# Mutating a nanobody against a BrnT family toxin

The target is a BrnT family toxin from Pseudomonadota, the toxic half of a bacterial toxin-antitoxin pair. The site combines its N-terminal strand with a neighbouring helix bearing both acidic and hydrophobic side chains.

Target sequence: MQFEWDPSKALINMEKHGIDFEDAIYVFAAPTLEFPDTRKDYGETRIIALGILDGRVLVVVYTDRADVRRIISARKANDHEQRTYHAALARRSPPDC

Starting nanobody: QVQLVESGGGVVQPGRSLRLSCAASGFTISSYRMGWYRQAPGKQRELVARIFIPPGWTNYADSVKGRFTISRDNSKNTMYLQMNSLKPEDTAVYYCAARRRFSITGEYQYWGQGTQVTVSS

Every structure and binding outcome here is predicted rather than measured. Residues are numbered sequentially along each chain, not by an antibody scheme.

In the starting complex, the nanobody's CDR2 runs alongside the target strand, pairing backbone to backbone with Met1 and Phe3, and lays Phe52 and Trp57 against the helix. Binder Arg33, Arg50 and Arg99 face an acidic patch formed by target Asp20, Glu22 and Asp23. Each variant adds one mutation to the current lead, the best design so far, and is judged against it.

## R99K

With R99K in CDR3, the nanobody is about as likely to bind as before, by the model. Arg99 forms salt bridges with target Asp20, Glu22 and Asp23, whereas lysine keeps only the one to Glu22. Binder Arg33 also loses its packing against Asp23 and its hydrogen bond to Tyr26. A positive charge reaching the patch seems to be enough, but lysine offers no gain, so arginine stays.

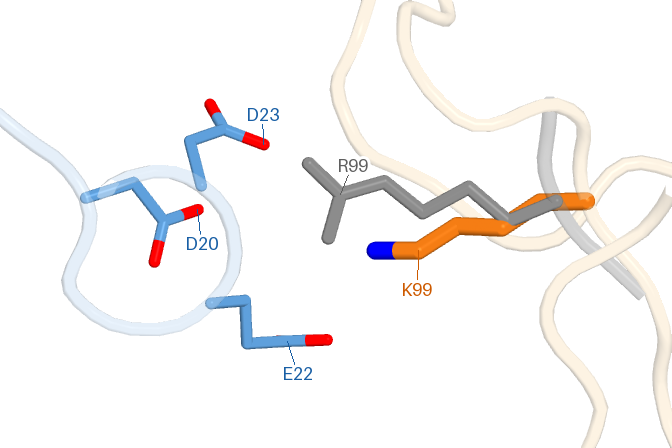
R99K, with the old side chain in gray, the new one in orange, and target Asp20, Glu22 and Asp23 in blue. Dashes in these pictures mark polar contacts in a single prediction; the text counts only contacts that most of the models share.

## G56L

G56L in CDR2 makes binding far less likely in the model. Gly56 makes a backbone hydrogen bond with target Met1, and the leucine variant cannot be placed reliably on the toxin. Glycine may permit a backbone shape or a close approach that a bulky residue prevents.

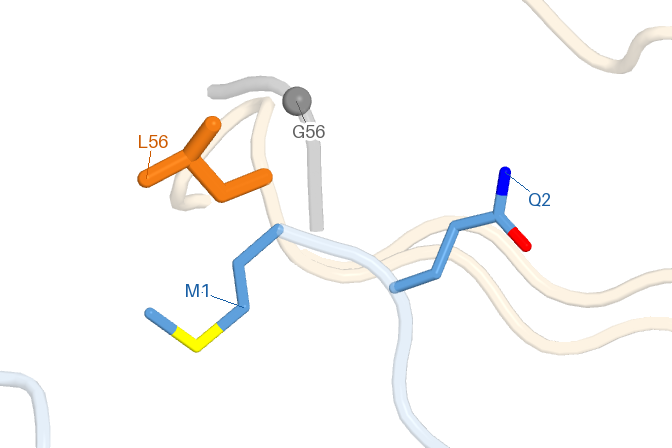
G56L laid onto the earlier design's pose, beside target Met1 and Gln2.

## W57Y

The model finds the CDR2 variant W57Y far less likely to bind. Trp57 spans strand and helix, touching target Met1, Phe3, Ile25, Phe28 and Ala29. With tyrosine, no convincing complex emerges. I suspect the smaller, more polar ring covers this broad hydrophobic surface poorly.

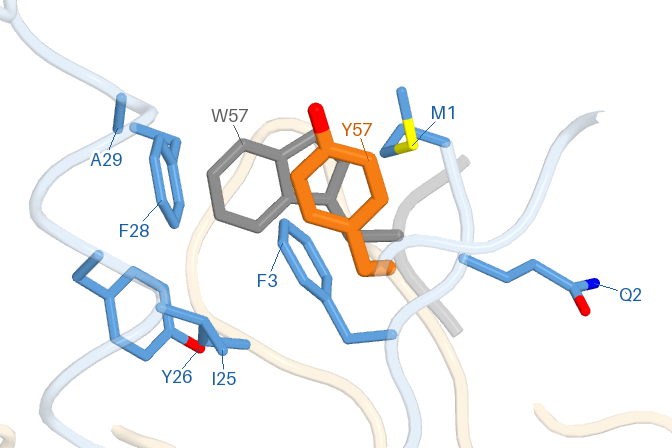
W57Y among target Met1, Gln2, Phe3, Ile25, Tyr26, Phe28 and Ala29.

## P54E

Binding becomes far less likely, by the model, with P54E in CDR2. Pro54 rests against target Tyr26, while the glutamate variant has no dependable docking arrangement. A carboxylate is probably a poor partner for that ring, especially on an already acidic helix.

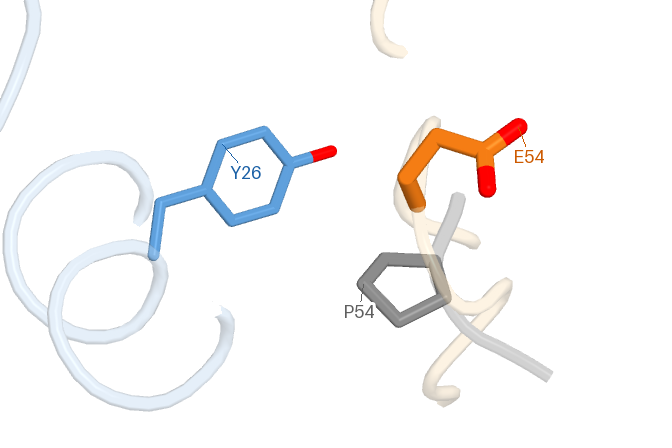
P54E next to target Tyr26.

## N59Y

N59Y, at the end of CDR2, is far more likely to bind according to the model, and becomes the current lead. Asn59 hydrogen-bonds to the backbone of target Phe3 and touches Trp5. Tyrosine gives up that bond and lies against both Glu4 and Trp5, so wider coverage of the strand may be worth more than the polar contact.

The rest of the interface adjusts. Binder Trp57 now reaches target Tyr26, and binder Lys65 packs against Glu4. Meanwhile the nanobody's Arg33 lets go of Tyr26, and its Arg50 stops packing against Glu22.

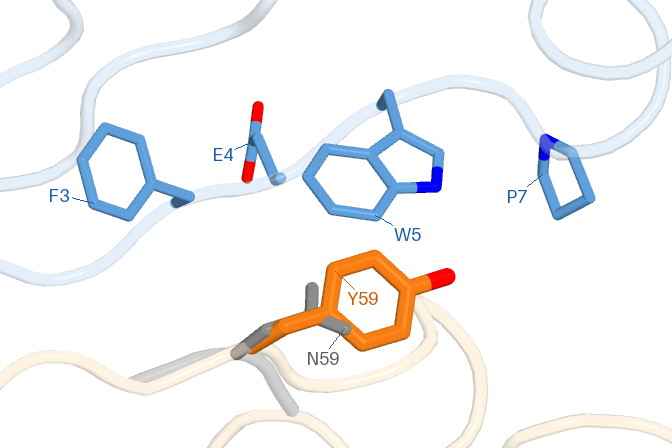
N59Y with target Phe3, Glu4, Trp5 and Pro7.

## R99N

R99N leaves the nanobody less likely to bind, by the model. Arginine's salt bridges to target Asp20, Glu22 and Asp23 disappear, and the short, neutral asparagine makes no lasting contact. Binder Trp57 also slips off Tyr26. Since lysine was tolerated earlier, position 99 appears to need a long, positive side chain. Arg99 is retained.

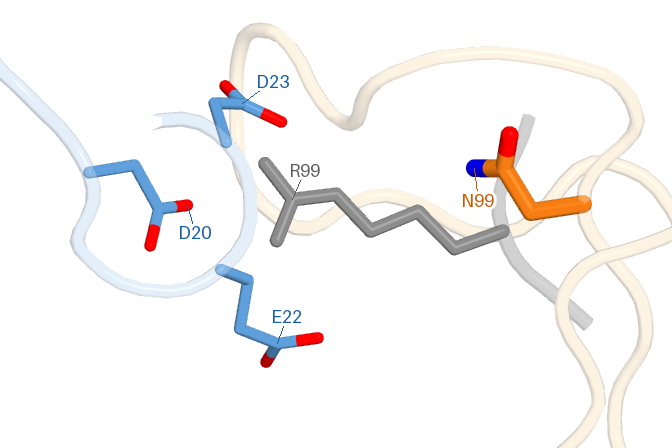
R99N facing target Asp20, Glu22 and Asp23.

## F52Y

Adding a hydroxyl through F52Y in CDR2 makes modelled binding far less likely. In the current lead, Phe52 sits against target Glu22 and Ile25. Tyrosine keeps both, touches Tyr26 and hydrogen-bonds to Glu22, while binder Lys65 loses its packing against Glu4. These contacts do not explain so large a drop, though partly burying a hydroxyl could cost more than its hydrogen bond returns.

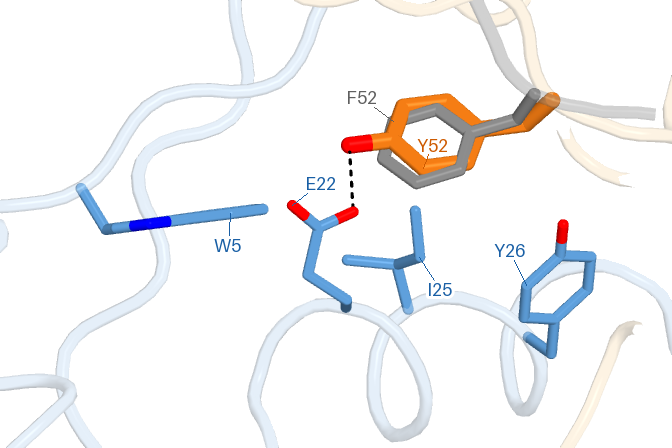
F52Y with target Trp5, Glu22, Ile25 and Tyr26.

## I53R

By the model, the CDR2 variant I53R is far less likely to bind. Ile53 only grazes target Tyr26 in the current lead, yet arginine leaves the complex without a well-defined arrangement. So slight a contact hardly accounts for that, and the isoleucine may instead help shape the loop.

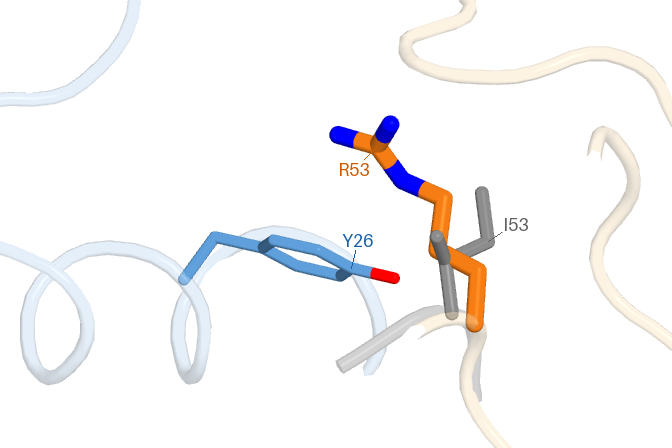
I53R superimposed on the earlier design's pose, near target Tyr26.

## F52R

F52R gives a nanobody that the model considers far less likely to bind. Phenylalanine lies against target Glu22 and Ile25, and the arginine variant finds no reliable placement, despite the acid nearby. Together with F52Y, this suggests that the position prefers a wholly nonpolar ring.

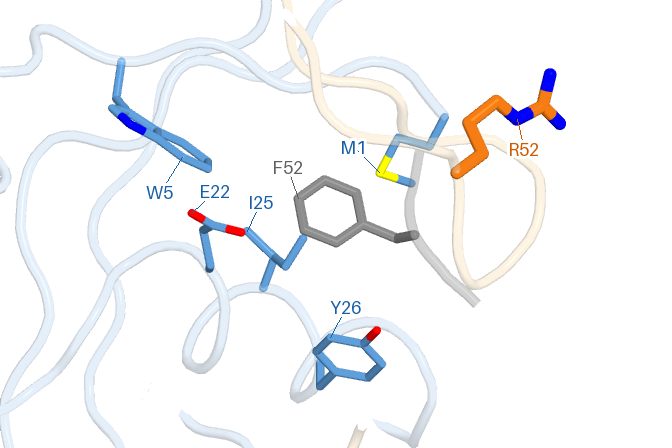
F52R laid onto the earlier design's pose, with target Met1, Trp5, Glu22, Ile25 and Tyr26.

## W57F

With W57F, the predicted chance of binding falls sharply. Trp57 here contacts target Met1, Phe3, Ile25, Tyr26, Phe28 and Ala29, and phenylalanine yields no trustworthy complex. Tyrosine's hydroxyl is therefore unlikely to be the whole problem in W57Y. The size of the indole probably matters.

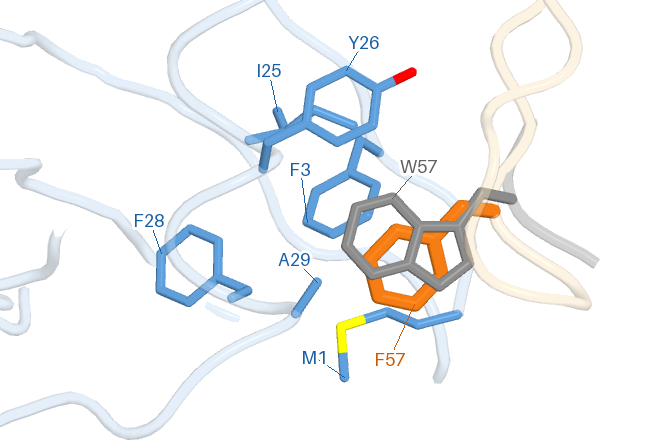
W57F among target Met1, Phe3, Ile25, Tyr26, Phe28 and Ala29.

## I104R

I104R in CDR3 is more likely to bind, by the model, and joins N59Y in the current lead. Neither isoleucine nor arginine holds a steady contact with the toxin, and binder Trp57 loses touch with target Tyr26, so the contacts leave the gain unexplained. Longer-range attraction to the acidic surface is one possibility, and removing an exposed hydrophobic group is another.

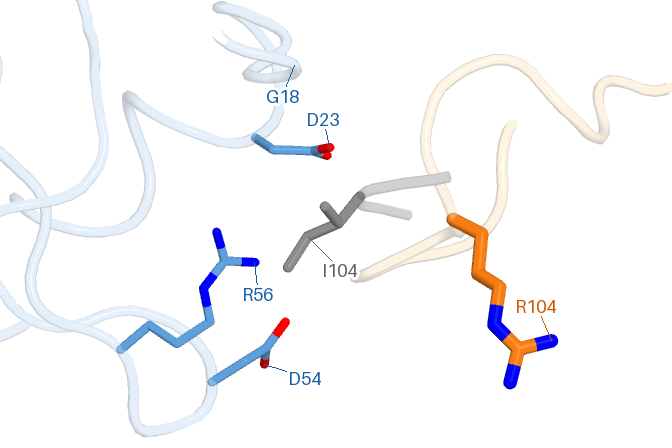
I104R with target Gly18, Asp23, Asp54 and Arg56.

## R33D

Reversing a CDR1 charge with R33D makes binding more likely in the model, and the mutation is carried forward. Arg33 forms a salt bridge with target Asp23, leans on Glu22 and hydrogen-bonds to its backbone. Aspartate trades these for a hydrogen bond and packing with target Tyr26. That ring also regains binder Trp57 and loses binder Phe102.

Charge alone would argue against an acid near this patch. My reading is that the short side chain suits Tyr26, while binder Arg50 and Arg99 continue to serve the target's carboxylates.

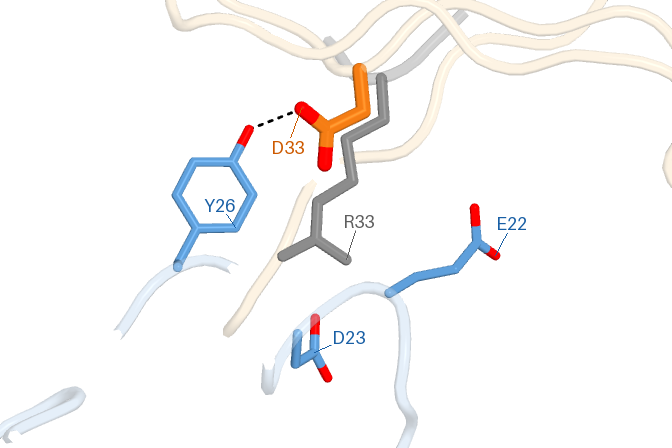
R33D beside target Glu22, Asp23 and Tyr26.

## G56I

The G56I variant is far less likely to bind, as the model sees it. The backbone hydrogen bond to target Met1 survives, and binder Arg50 even gains packing against Glu22, so no lost contact explains the result. With leucine also disfavored, strain from fitting a bulky residue into this turn is a reasonable guess.

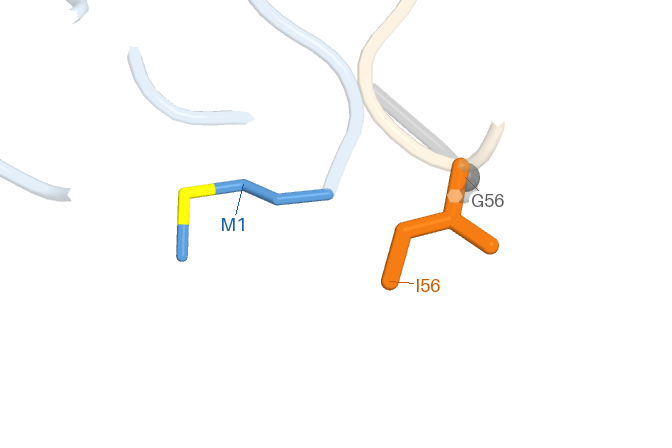
G56I next to target Met1.

## F102M

F102M in CDR3 leaves the modelled likelihood of binding essentially unchanged. Phe102 lies against target Leu53 and Asp54, whereas methionine has no persistent partner. Neighbouring binder Arg101 gains a salt bridge to Asp54, which may compensate, or the ring's contact may simply contribute little. The current lead keeps Phe102.

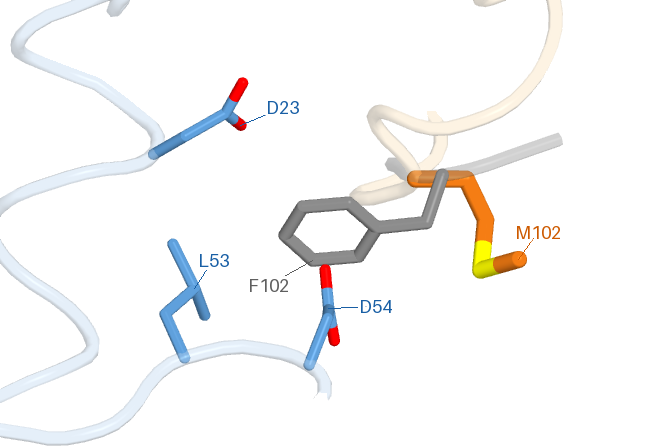
F102M with target Asp23, Leu53 and Asp54.

## P54L

The model rates P54L about as likely to bind as the current lead, which keeps its proline. Leucine rests on target Tyr26 just as proline does, although binder Trp57 loses that contact. Proline's rigidity thus seems dispensable, and glutamate's charge is the likelier trouble in P54E, with the caveat that it was tried on an earlier design.

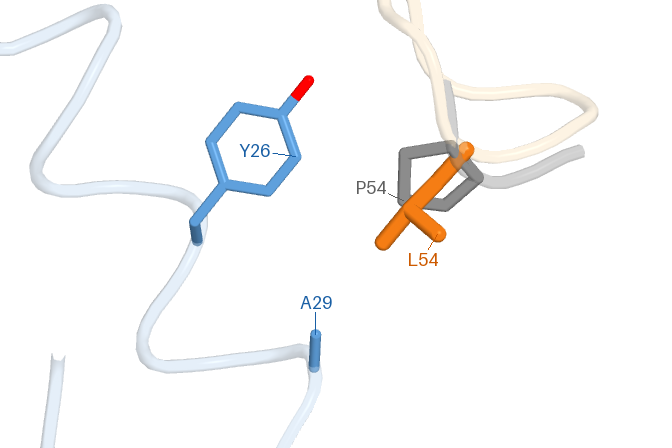
P54L beside target Tyr26 and Ala29.

## W57F in a different background

Repeated with I104R and R33D present, W57F is less likely to bind, by the model. This time the complex holds together, with phenylalanine touching target Met1, Phe3, Ile25, Phe28 and Ala29 but missing tryptophan's contact with Tyr26. Binder Pro54 picks up Ala29. The penalty is milder than before, perhaps because the surrounding interface is more secure, but tryptophan stays.

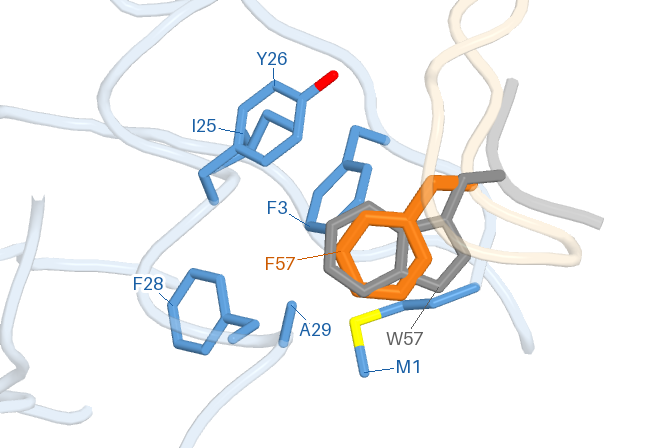
W57F in this background, with target Met1, Phe3, Ile25, Tyr26, Phe28 and Ala29.

## The resulting design and what the target wants

The best design carries R33D, N59Y and I104R. By the model, it is far more likely to bind than the starting nanobody, and its interface is predicted with confidence.

Final nanobody: QVQLVESGGGVVQPGRSLRLSCAASGFTISSYDMGWYRQAPGKQRELVARIFIPPGWTYYADSVKGRFTISRDNSKNTMYLQMNSLKPEDTAVYYCAARRRFSRTGEYQYWGQGTQVTVSS

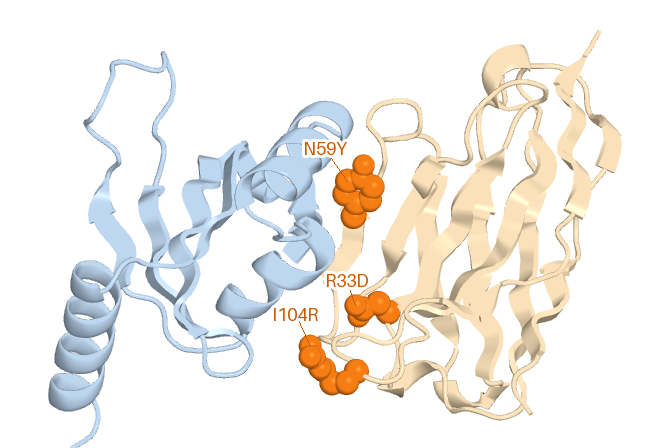
The whole final complex, with the target pale blue, the binder pale orange and the side chains that differ from the start as orange spheres.

The predictions favor an interface built on CDR2. Binder Gly56 and Thr58 pair with the backbone of the target's N-terminal strand, and Tyr59 covers target Glu4 and Trp5. A tryptophan at binder position 57 bridges the hydrophobic surface between strand and helix, and a plain phenyl ring at 52 lies on the helix. Target Tyr26 is well served by a nonpolar residue at 54, either proline or leucine, and by aspartate rather than arginine at 33.

For the acidic patch, the predictions favor a long positive side chain at binder position 99, arginine or lysine. Arginine at 104 helps without a steady contact, while 102 accepts methionine as well as phenylalanine.

They argue against bulky residues at 56, smaller rings at 57, tyrosine or arginine at 52, arginine at 53, glutamate at 54 and a short neutral residue at 99. Extra polar contacts are an unreliable guide on this surface: F52Y adds a hydrogen bond and is predicted to fare far worse, while N59Y surrenders one and is predicted to fare far better.